Researcher: The target is a DUF1488 family protein from Sphingomonas gei.

Target sequence: MTADQLEIDTRSVFDNIDARQVEFEAEVDGDDYQFAVQYSVLEALTGEAPDGDAEIKFNQMIDAVKDASLAALSRDSDREIIVVSENDLDQ

Starting nanobody, numbered sequentially: QVQLQESGGGLVQAGGSLRLSCAASAALDDFRVVGWYRQAPGKERAAAAAARRDGGTQAADSVKGRFTISRDNAKNTVYLQMNSLKPEDTAVYYCAAIPVNSIGDVYWGQGTQVTVSS

Folding the sequences together gives this model.
Amino acid sequence: MTADQLEIDTRSVFDNIDARQVEFEAEVDGDDYQFAVQYSVLEALTGEAPDGDAEIKFNQMIDAVKDASLAALSRDSDREIIVVSENDLDQ
Amino acid sequence: QVQLQESGGGLVQAGGSLRLSCAASAALDDFRVVGWYRQAPGKERAAAAAARRDGGTQAADSVKGRFTISRDNAKNTVYLQMNSLKPEDTAVYYCAAIPVNSIGDVYWGQGTQVTVSS
Repeated sequence: MTADQLEIDTRSVFDNIDARQVEFEAEVDGDDYQFAVQYSVLEALTGEAPDGDAEIKFNQMIDAVKDASLAALSRDSDREIIVVSENDLDQ
Repeated sequence: QVQLQESGGGLVQAGGSLRLSCAASAALDDFRVVGWYRQAPGKERAAAAAARRDGGTQAADSVKGRFTISRDNAKNTVYLQMNSLKPEDTAVYYCAAIPVNSIGDVYWGQGTQVTVSS
């Protein structure tokens, strides 16, 4: 899976601490989508739960995050917000 | 390429205070996040505090109430005010920054040593 298929609006990236997720908007095939990457995904990728550093972990693992986000989108594209979970990491 | 330079580390007695500085080679508004990590001997590098471009700040639970992050846009510098220091705060402290227009890039400084004696 390549970064070309998911184009993140870098200004939209937001660490939602209360919801324990990193949110962003991205364009896929000319359509805009809202994504929420759960902290549990970042923990699975890095081995440590986010603690004030979720956005750093998000950036650190961006290729895997993009792949998981595309998998989540393929699974359930009808949602207002595409939630990316650990199940999307094995795609 | 962004360069970050930490300073202000040193030796301090428990209960004391230090202020660390992170001077950036670019305007602070060019970063979405600037933060401080620390690495104690034999441990993984861990987050201490972070400041977002919108003015929001966060601190790790272990330092909440004791460490305060702030910024001086005129000097392109981010500060970490460290109060009520404990021996377990002994670590190399690193500045990290994420550019506002970049995904996948995290820039690191070289680190500054903080040693808290009993």

Modeller: All structures and binding effects here are model predictions, not experimental findings.

Researcher: The first step is V100I, in the binder's CDR3. The valine's backbone hydrogen-bonds to the target's T10. What does an extra carbon do?

Modeller: Predicted affinity is about unchanged, so valine stays. Isoleucine only grazes the target's T10 and R11, and its extra bulk seems to find little to grip.

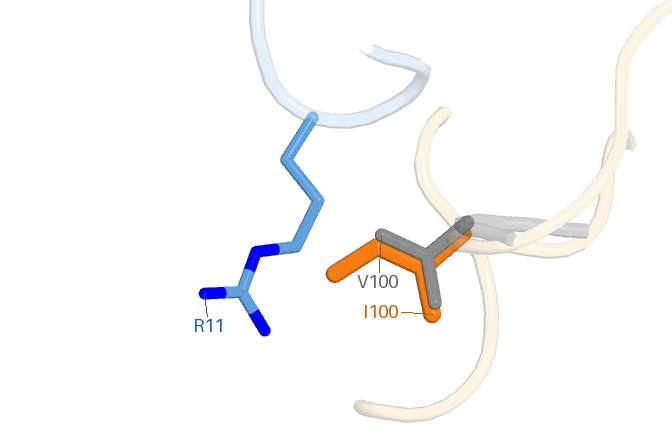
V100I beside the target's R11, with the old side chain gray, the new one orange and target residues blue. Dashes in these pictures mark polar contacts in a single prediction; the discussion ignores those that don't recur across predictions.

Researcher: In CDR2, Q58 rests against the target's I17 and G52. What about Q58E?

Modeller: The predicted effect is neutral, and the swap is not kept. Glutamate still lies against I17 but leaves G52, and its charge finds no partner.

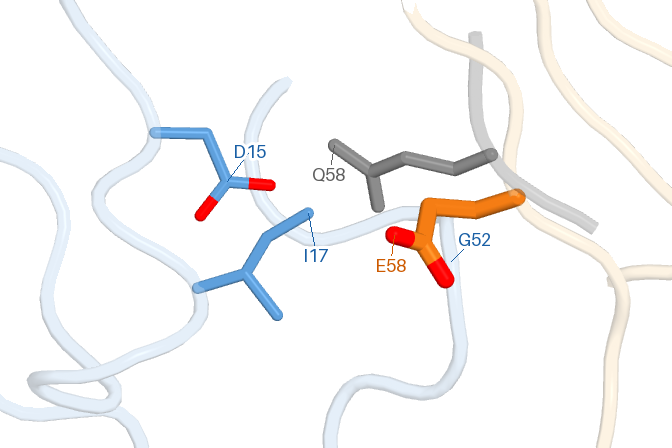
Q58E with the target's D15, I17 and G52.

Researcher: R32L changes CDR1. The arginine hydrogen-bonds to the backbone of the target's T10, touches V13 and E55, and forms a salt bridge with E55.

Modeller: That is a poorer predicted binder, with no dependable pose. Leucine's side chain offers neither a hydrogen bond nor a charge, so the lost polar links are the likely cause.

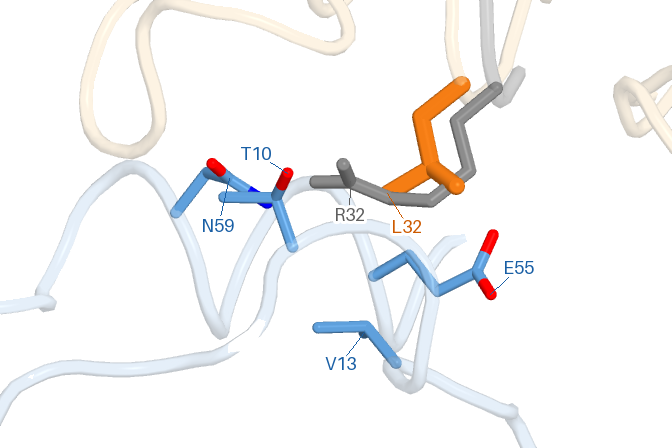
R32L with the target's T10, V13, E55 and N59.

Researcher: Then R32H+D54G? It replaces the same arginine, along with a CDR2 aspartate that has no steady target contact.

Modeller: Predicted affinity rises, making this the best design so far. H32 hydrogen-bonds to the target's backbone at T10 and V13 and leans on R11 and V13, without the salt bridge. G54 makes no steady contact either. The binder's R52 gains the target's I17, its I103 trades T10 for F58, and its V33 leaves E55. The backbone bonds may help, as may shedding an acid when the target is acidic, but neither swap can be credited alone.

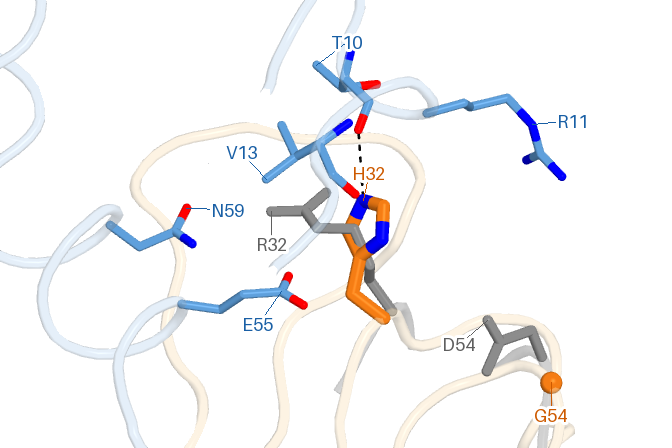
R32H+D54G with the target's T10, R11, V13, E55 and N59.

Researcher: On that design, CDR3's G104 makes a backbone hydrogen bond to the target's N59. How does G104L fare?

Modeller: It is much less likely to bind, by the model, which cannot place it reliably. Leucine may crowd the target's helix or disturb the loop in this version of the interface.

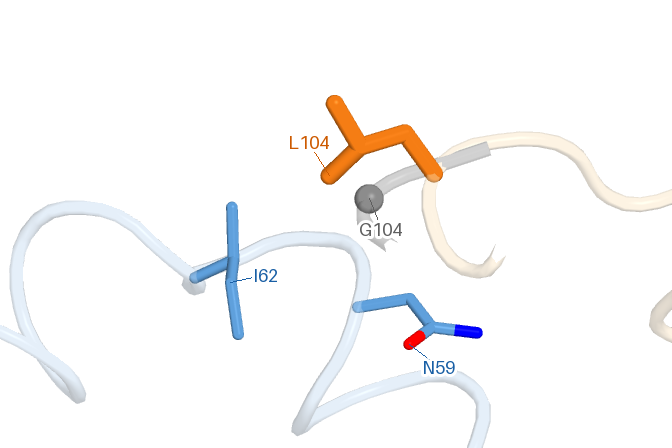
G104L with the target's N59 and I62.

Researcher: And V100G? The valine now rests on the target's R11, besides its backbone bond to T10.

Modeller: The predicted effect is negative, and no clear pose emerges. Since isoleucine was tolerated earlier, a branched side chain may help by covering R11 or steadying CDR3. Glycine would do neither.

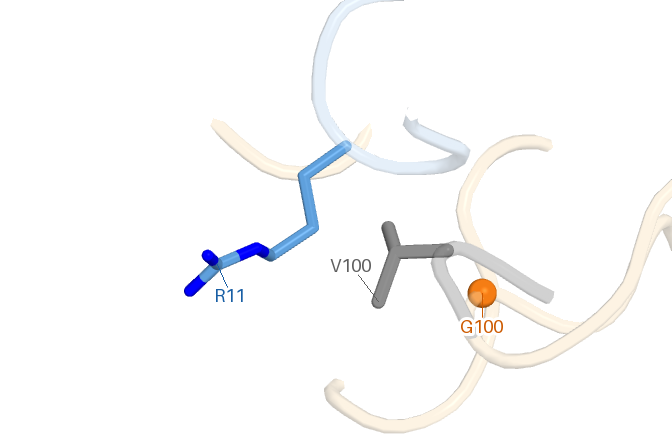
V100G beside the target's R11.

Researcher: S102D puts an acid in CDR3, where the serine just brushes the target's T10.

Modeller: Predicted affinity falls sharply, leaving the pose uncertain. So faint a contact doesn't explain the drop. Serine may support the loop's shape, or the acidic target may repel the added charge.

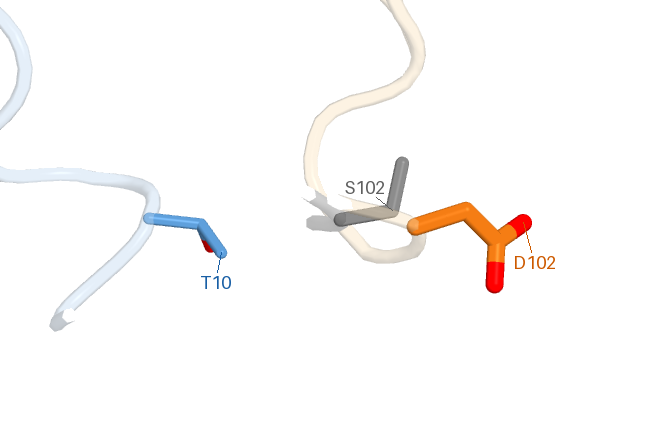
S102D beside the target's T10.

Researcher: Next door, I103 nestles against the target's I8, F58 and I62. What happens with I103S?

Modeller: It is a far poorer predicted binder, without a trustworthy pose. Those target residues form a hydrophobic patch, which a small polar serine probably leaves uncovered.

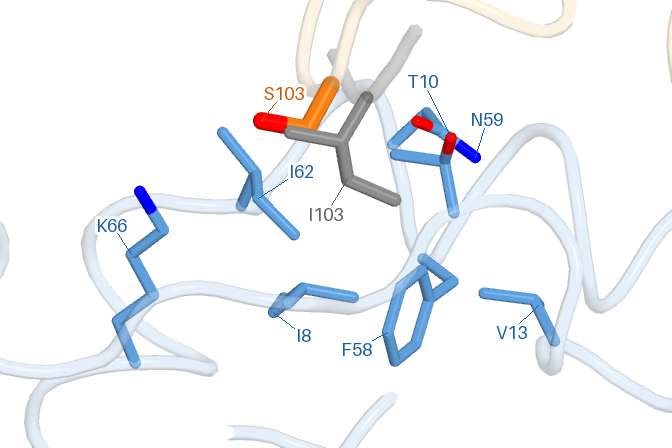
I103S with target residues including I8, F58 and I62.

Researcher: H32L replaces the histidine that bonds to the target's T10 and V13 backbone and touches R11 and V13.

Modeller: This is predicted to impair binding severely, and the model settles on no arrangement. Leucine has now fared badly against both arginine and histidine, suggesting that this position needs a hydrogen-bond donor.

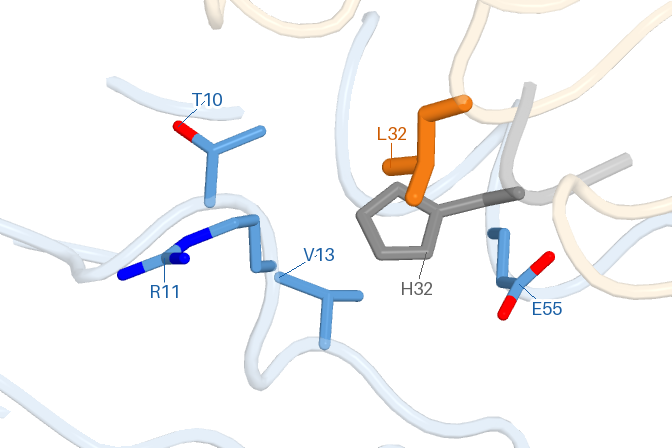
H32L with the target's T10, R11, V13 and E55.

Researcher: What about G104R, at the glycine whose backbone bonds to the target's N59?

Modeller: The predicted effect is strongly negative, with no reliable pose. Although the target's acidic D63 is nearby, so is its K66, and a long side chain may simply fit poorly here.

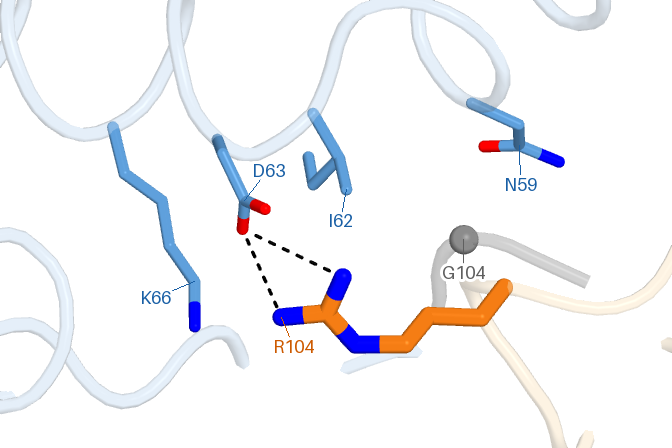
G104R with the target's N59, I62, D63 and K66.

Researcher: G104S puts a much smaller side chain at that same N59 contact.

Modeller: Predicted affinity again falls steeply, and the pose is unresolved. Bulk alone is therefore an unlikely explanation. In this design, the loop may rely on a backbone shape that glycine adopts easily.

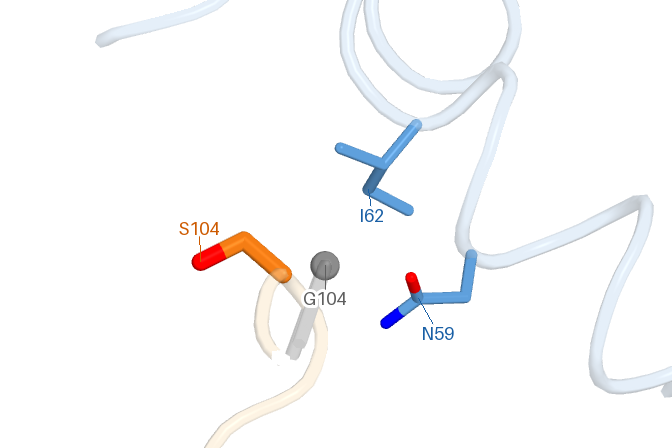
G104S with the target's N59 and I62.

Researcher: H32K puts lysine in place of the histidine, with its bonds to the target's T10 and V13 backbone and its contact with R11.

Modeller: That is a better predicted binder and becomes the best design so far. K32 keeps the V13 backbone bond, lies along E55 and restores the salt bridge to it. Having both a donor and a full positive charge probably suits this spot.

Elsewhere, the binder's V33 meets the target's I56 and its Y37 hydrogen-bonds to D53. Its A47 exchanges contact with D53 for a backbone bond to E48, and its R52 eases off I17. The binder's E44 also no longer sits close to the like-charged E48.

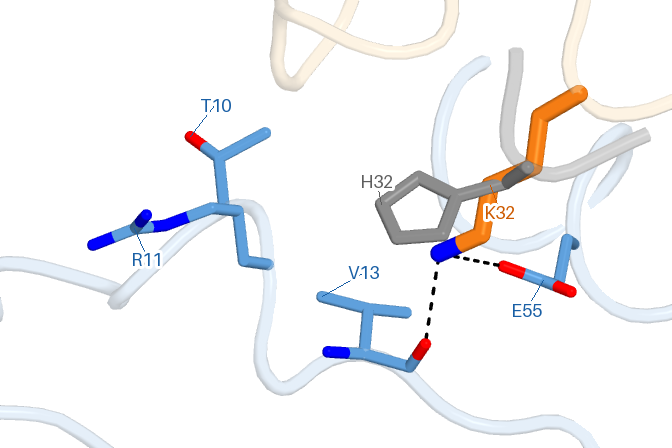
H32K with the target's T10, R11, V13 and E55.

Researcher: From there, R52F+G104T changes CDR2 and CDR3. The binder's R52 only skims the target's I17, and G104 now just grazes N59 and I62.

Modeller: The pair is far less likely to bind, by the model, and has no credible pose. Threonine is suspect given the earlier swaps at 104, but losing a positive charge could also matter. Their effects can't be separated.

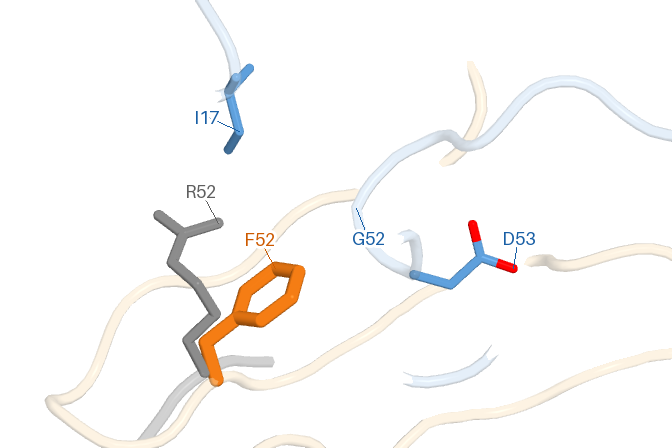
R52F laid onto the earlier design's pose, with the target's I17, G52 and D53.

Researcher: S102N+V106N are both in CDR3. The serine lightly touches the target's T10 and N59, while the valine sits against N59 and Q60.

Modeller: Together they are predicted to impair binding greatly, and the model finds no convincing placement. Asparagine might spoil the valine's nonpolar fit against the helix, or upset the loop at 102. Either or both could be responsible.

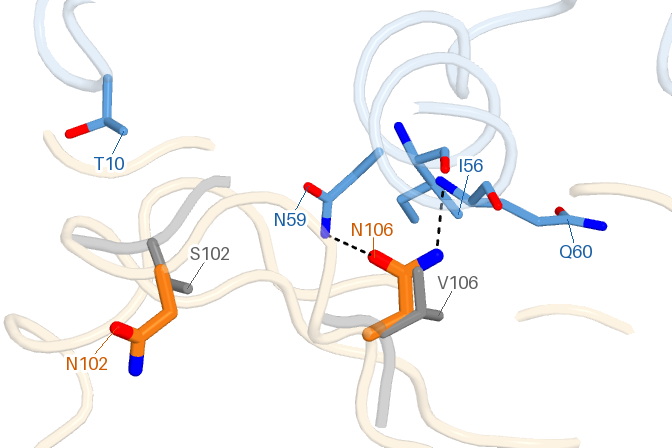
S102N+V106N with the target's T10, I56, N59 and Q60.

Researcher: G35V adds a side chain in CDR1, where the glycine hardly reaches the target's I56.

Modeller: The predicted effect is positive, and this is now the best design so far. V35 presses against the target's D53 and I56, probably filling a gap that glycine left. The binder's A47 returns to D53 and gives up its bond to E48. Its Q58 stops packing against the target's D51, and its D61 no longer lies near that like charge.

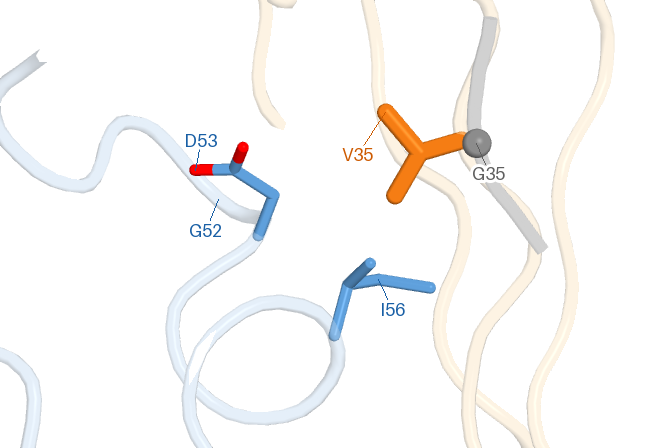
G35V with the target's G52, D53 and I56.

Researcher: And G104N on this design? The glycine still only brushes the target's N59 and I62.

Modeller: Predicted affinity holds about level, so glycine stays. N104 touches the same residues just as lightly, while the binder's S102 gains a backbone bond to N59 and its I103 gains contact with F58. Asparagine adopts glycine-like backbone shapes more readily than most residues, which could explain the tolerance. However, the other swaps at 104 were made on earlier designs, so the improved interface may also be more forgiving.

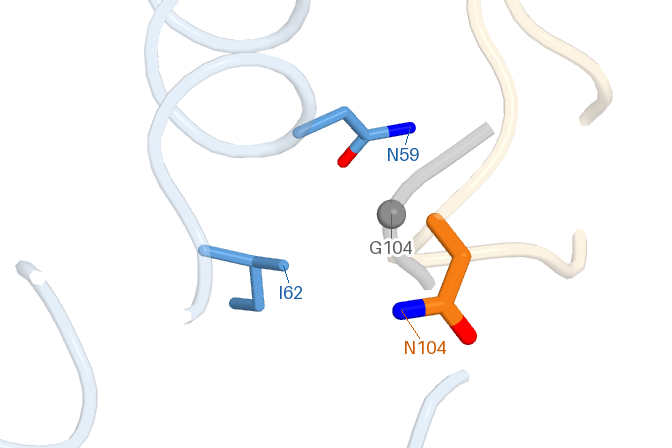
G104N with the target's N59 and I62.

Researcher: A59T is in CDR2, where the binder's alanine makes marginal contact with the target's D51.

Modeller: It is about as likely to bind, by the model, and is not carried forward. Threonine has no steady target contact, so the position seems to contribute little.

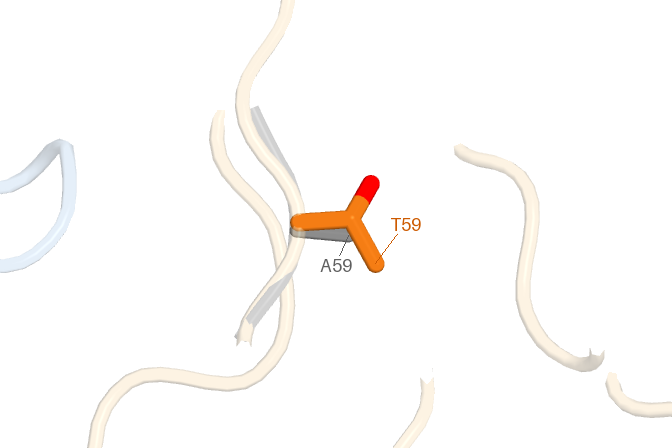
A59T, with no target residue close enough to be drawn.

Researcher: What about A96Y, at the base of CDR3? The alanine is only just in reach of the target's I56.

Modeller: Predicted affinity falls a long way, with no secure pose. The binder's V33, V35, Y37, I98 and V106 already surround I56, so there is probably no room for a tyrosine ring.

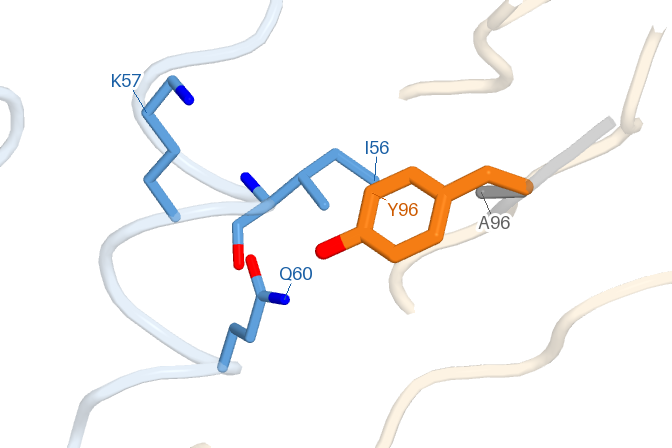
A96Y laid onto the earlier design's pose, with the target's I56, K57 and Q60.

Researcher: Which design comes out best overall?

Modeller: The one carrying R32K+G35V+D54G. It is a far better predicted binder than the start, and the model is confident of its interface.

Final sequence: QVQLQESGGGLVQAGGSLRLSCAASAALDDFKVVVWYRQAPGKERAAAAAARRGGGTQAADSVKGRFTISRDNAKNTVYLQMNSLKPEDTAVYYCAAIPVNSIGDVYWGQGTQVTVSS

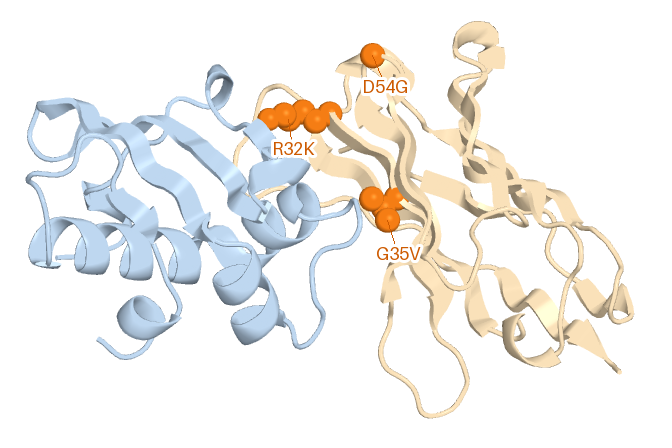
The whole final complex, with the target pale blue, the binder pale orange and the side chains that differ from the start as orange spheres.

Researcher: What does this target want from a binder?

Modeller: The predictions favor a close nonpolar fit along the target's helix from E55 to I62. The binder's V33, V35, I98 and V106 gather around I56, with valine preferred to glycine at 35. Its I103 covers the target's I8, T10 and I62, and appears to need a sizeable hydrophobic side chain.

Around that core, they favor polar partners for the target's acids and exposed backbone. Binder position 32 does best with lysine, which reaches both E55 and the V13 backbone. In the final model, the binder's R52 forms a salt bridge with the target's D15, Y37 hydrogen-bonds to D53, Q58 to D51, and the D105 backbone to N59, though these contacts were not all tested individually.

The predictions disfavor leucine at binder position 32, a large ring at 96, glycine at 100, aspartate at 102 and serine at 103. At 104 they favor keeping glycine, with asparagine the only tolerated alternative among those tried. Light contact is no guarantee that a position is free to change, especially in CDR3.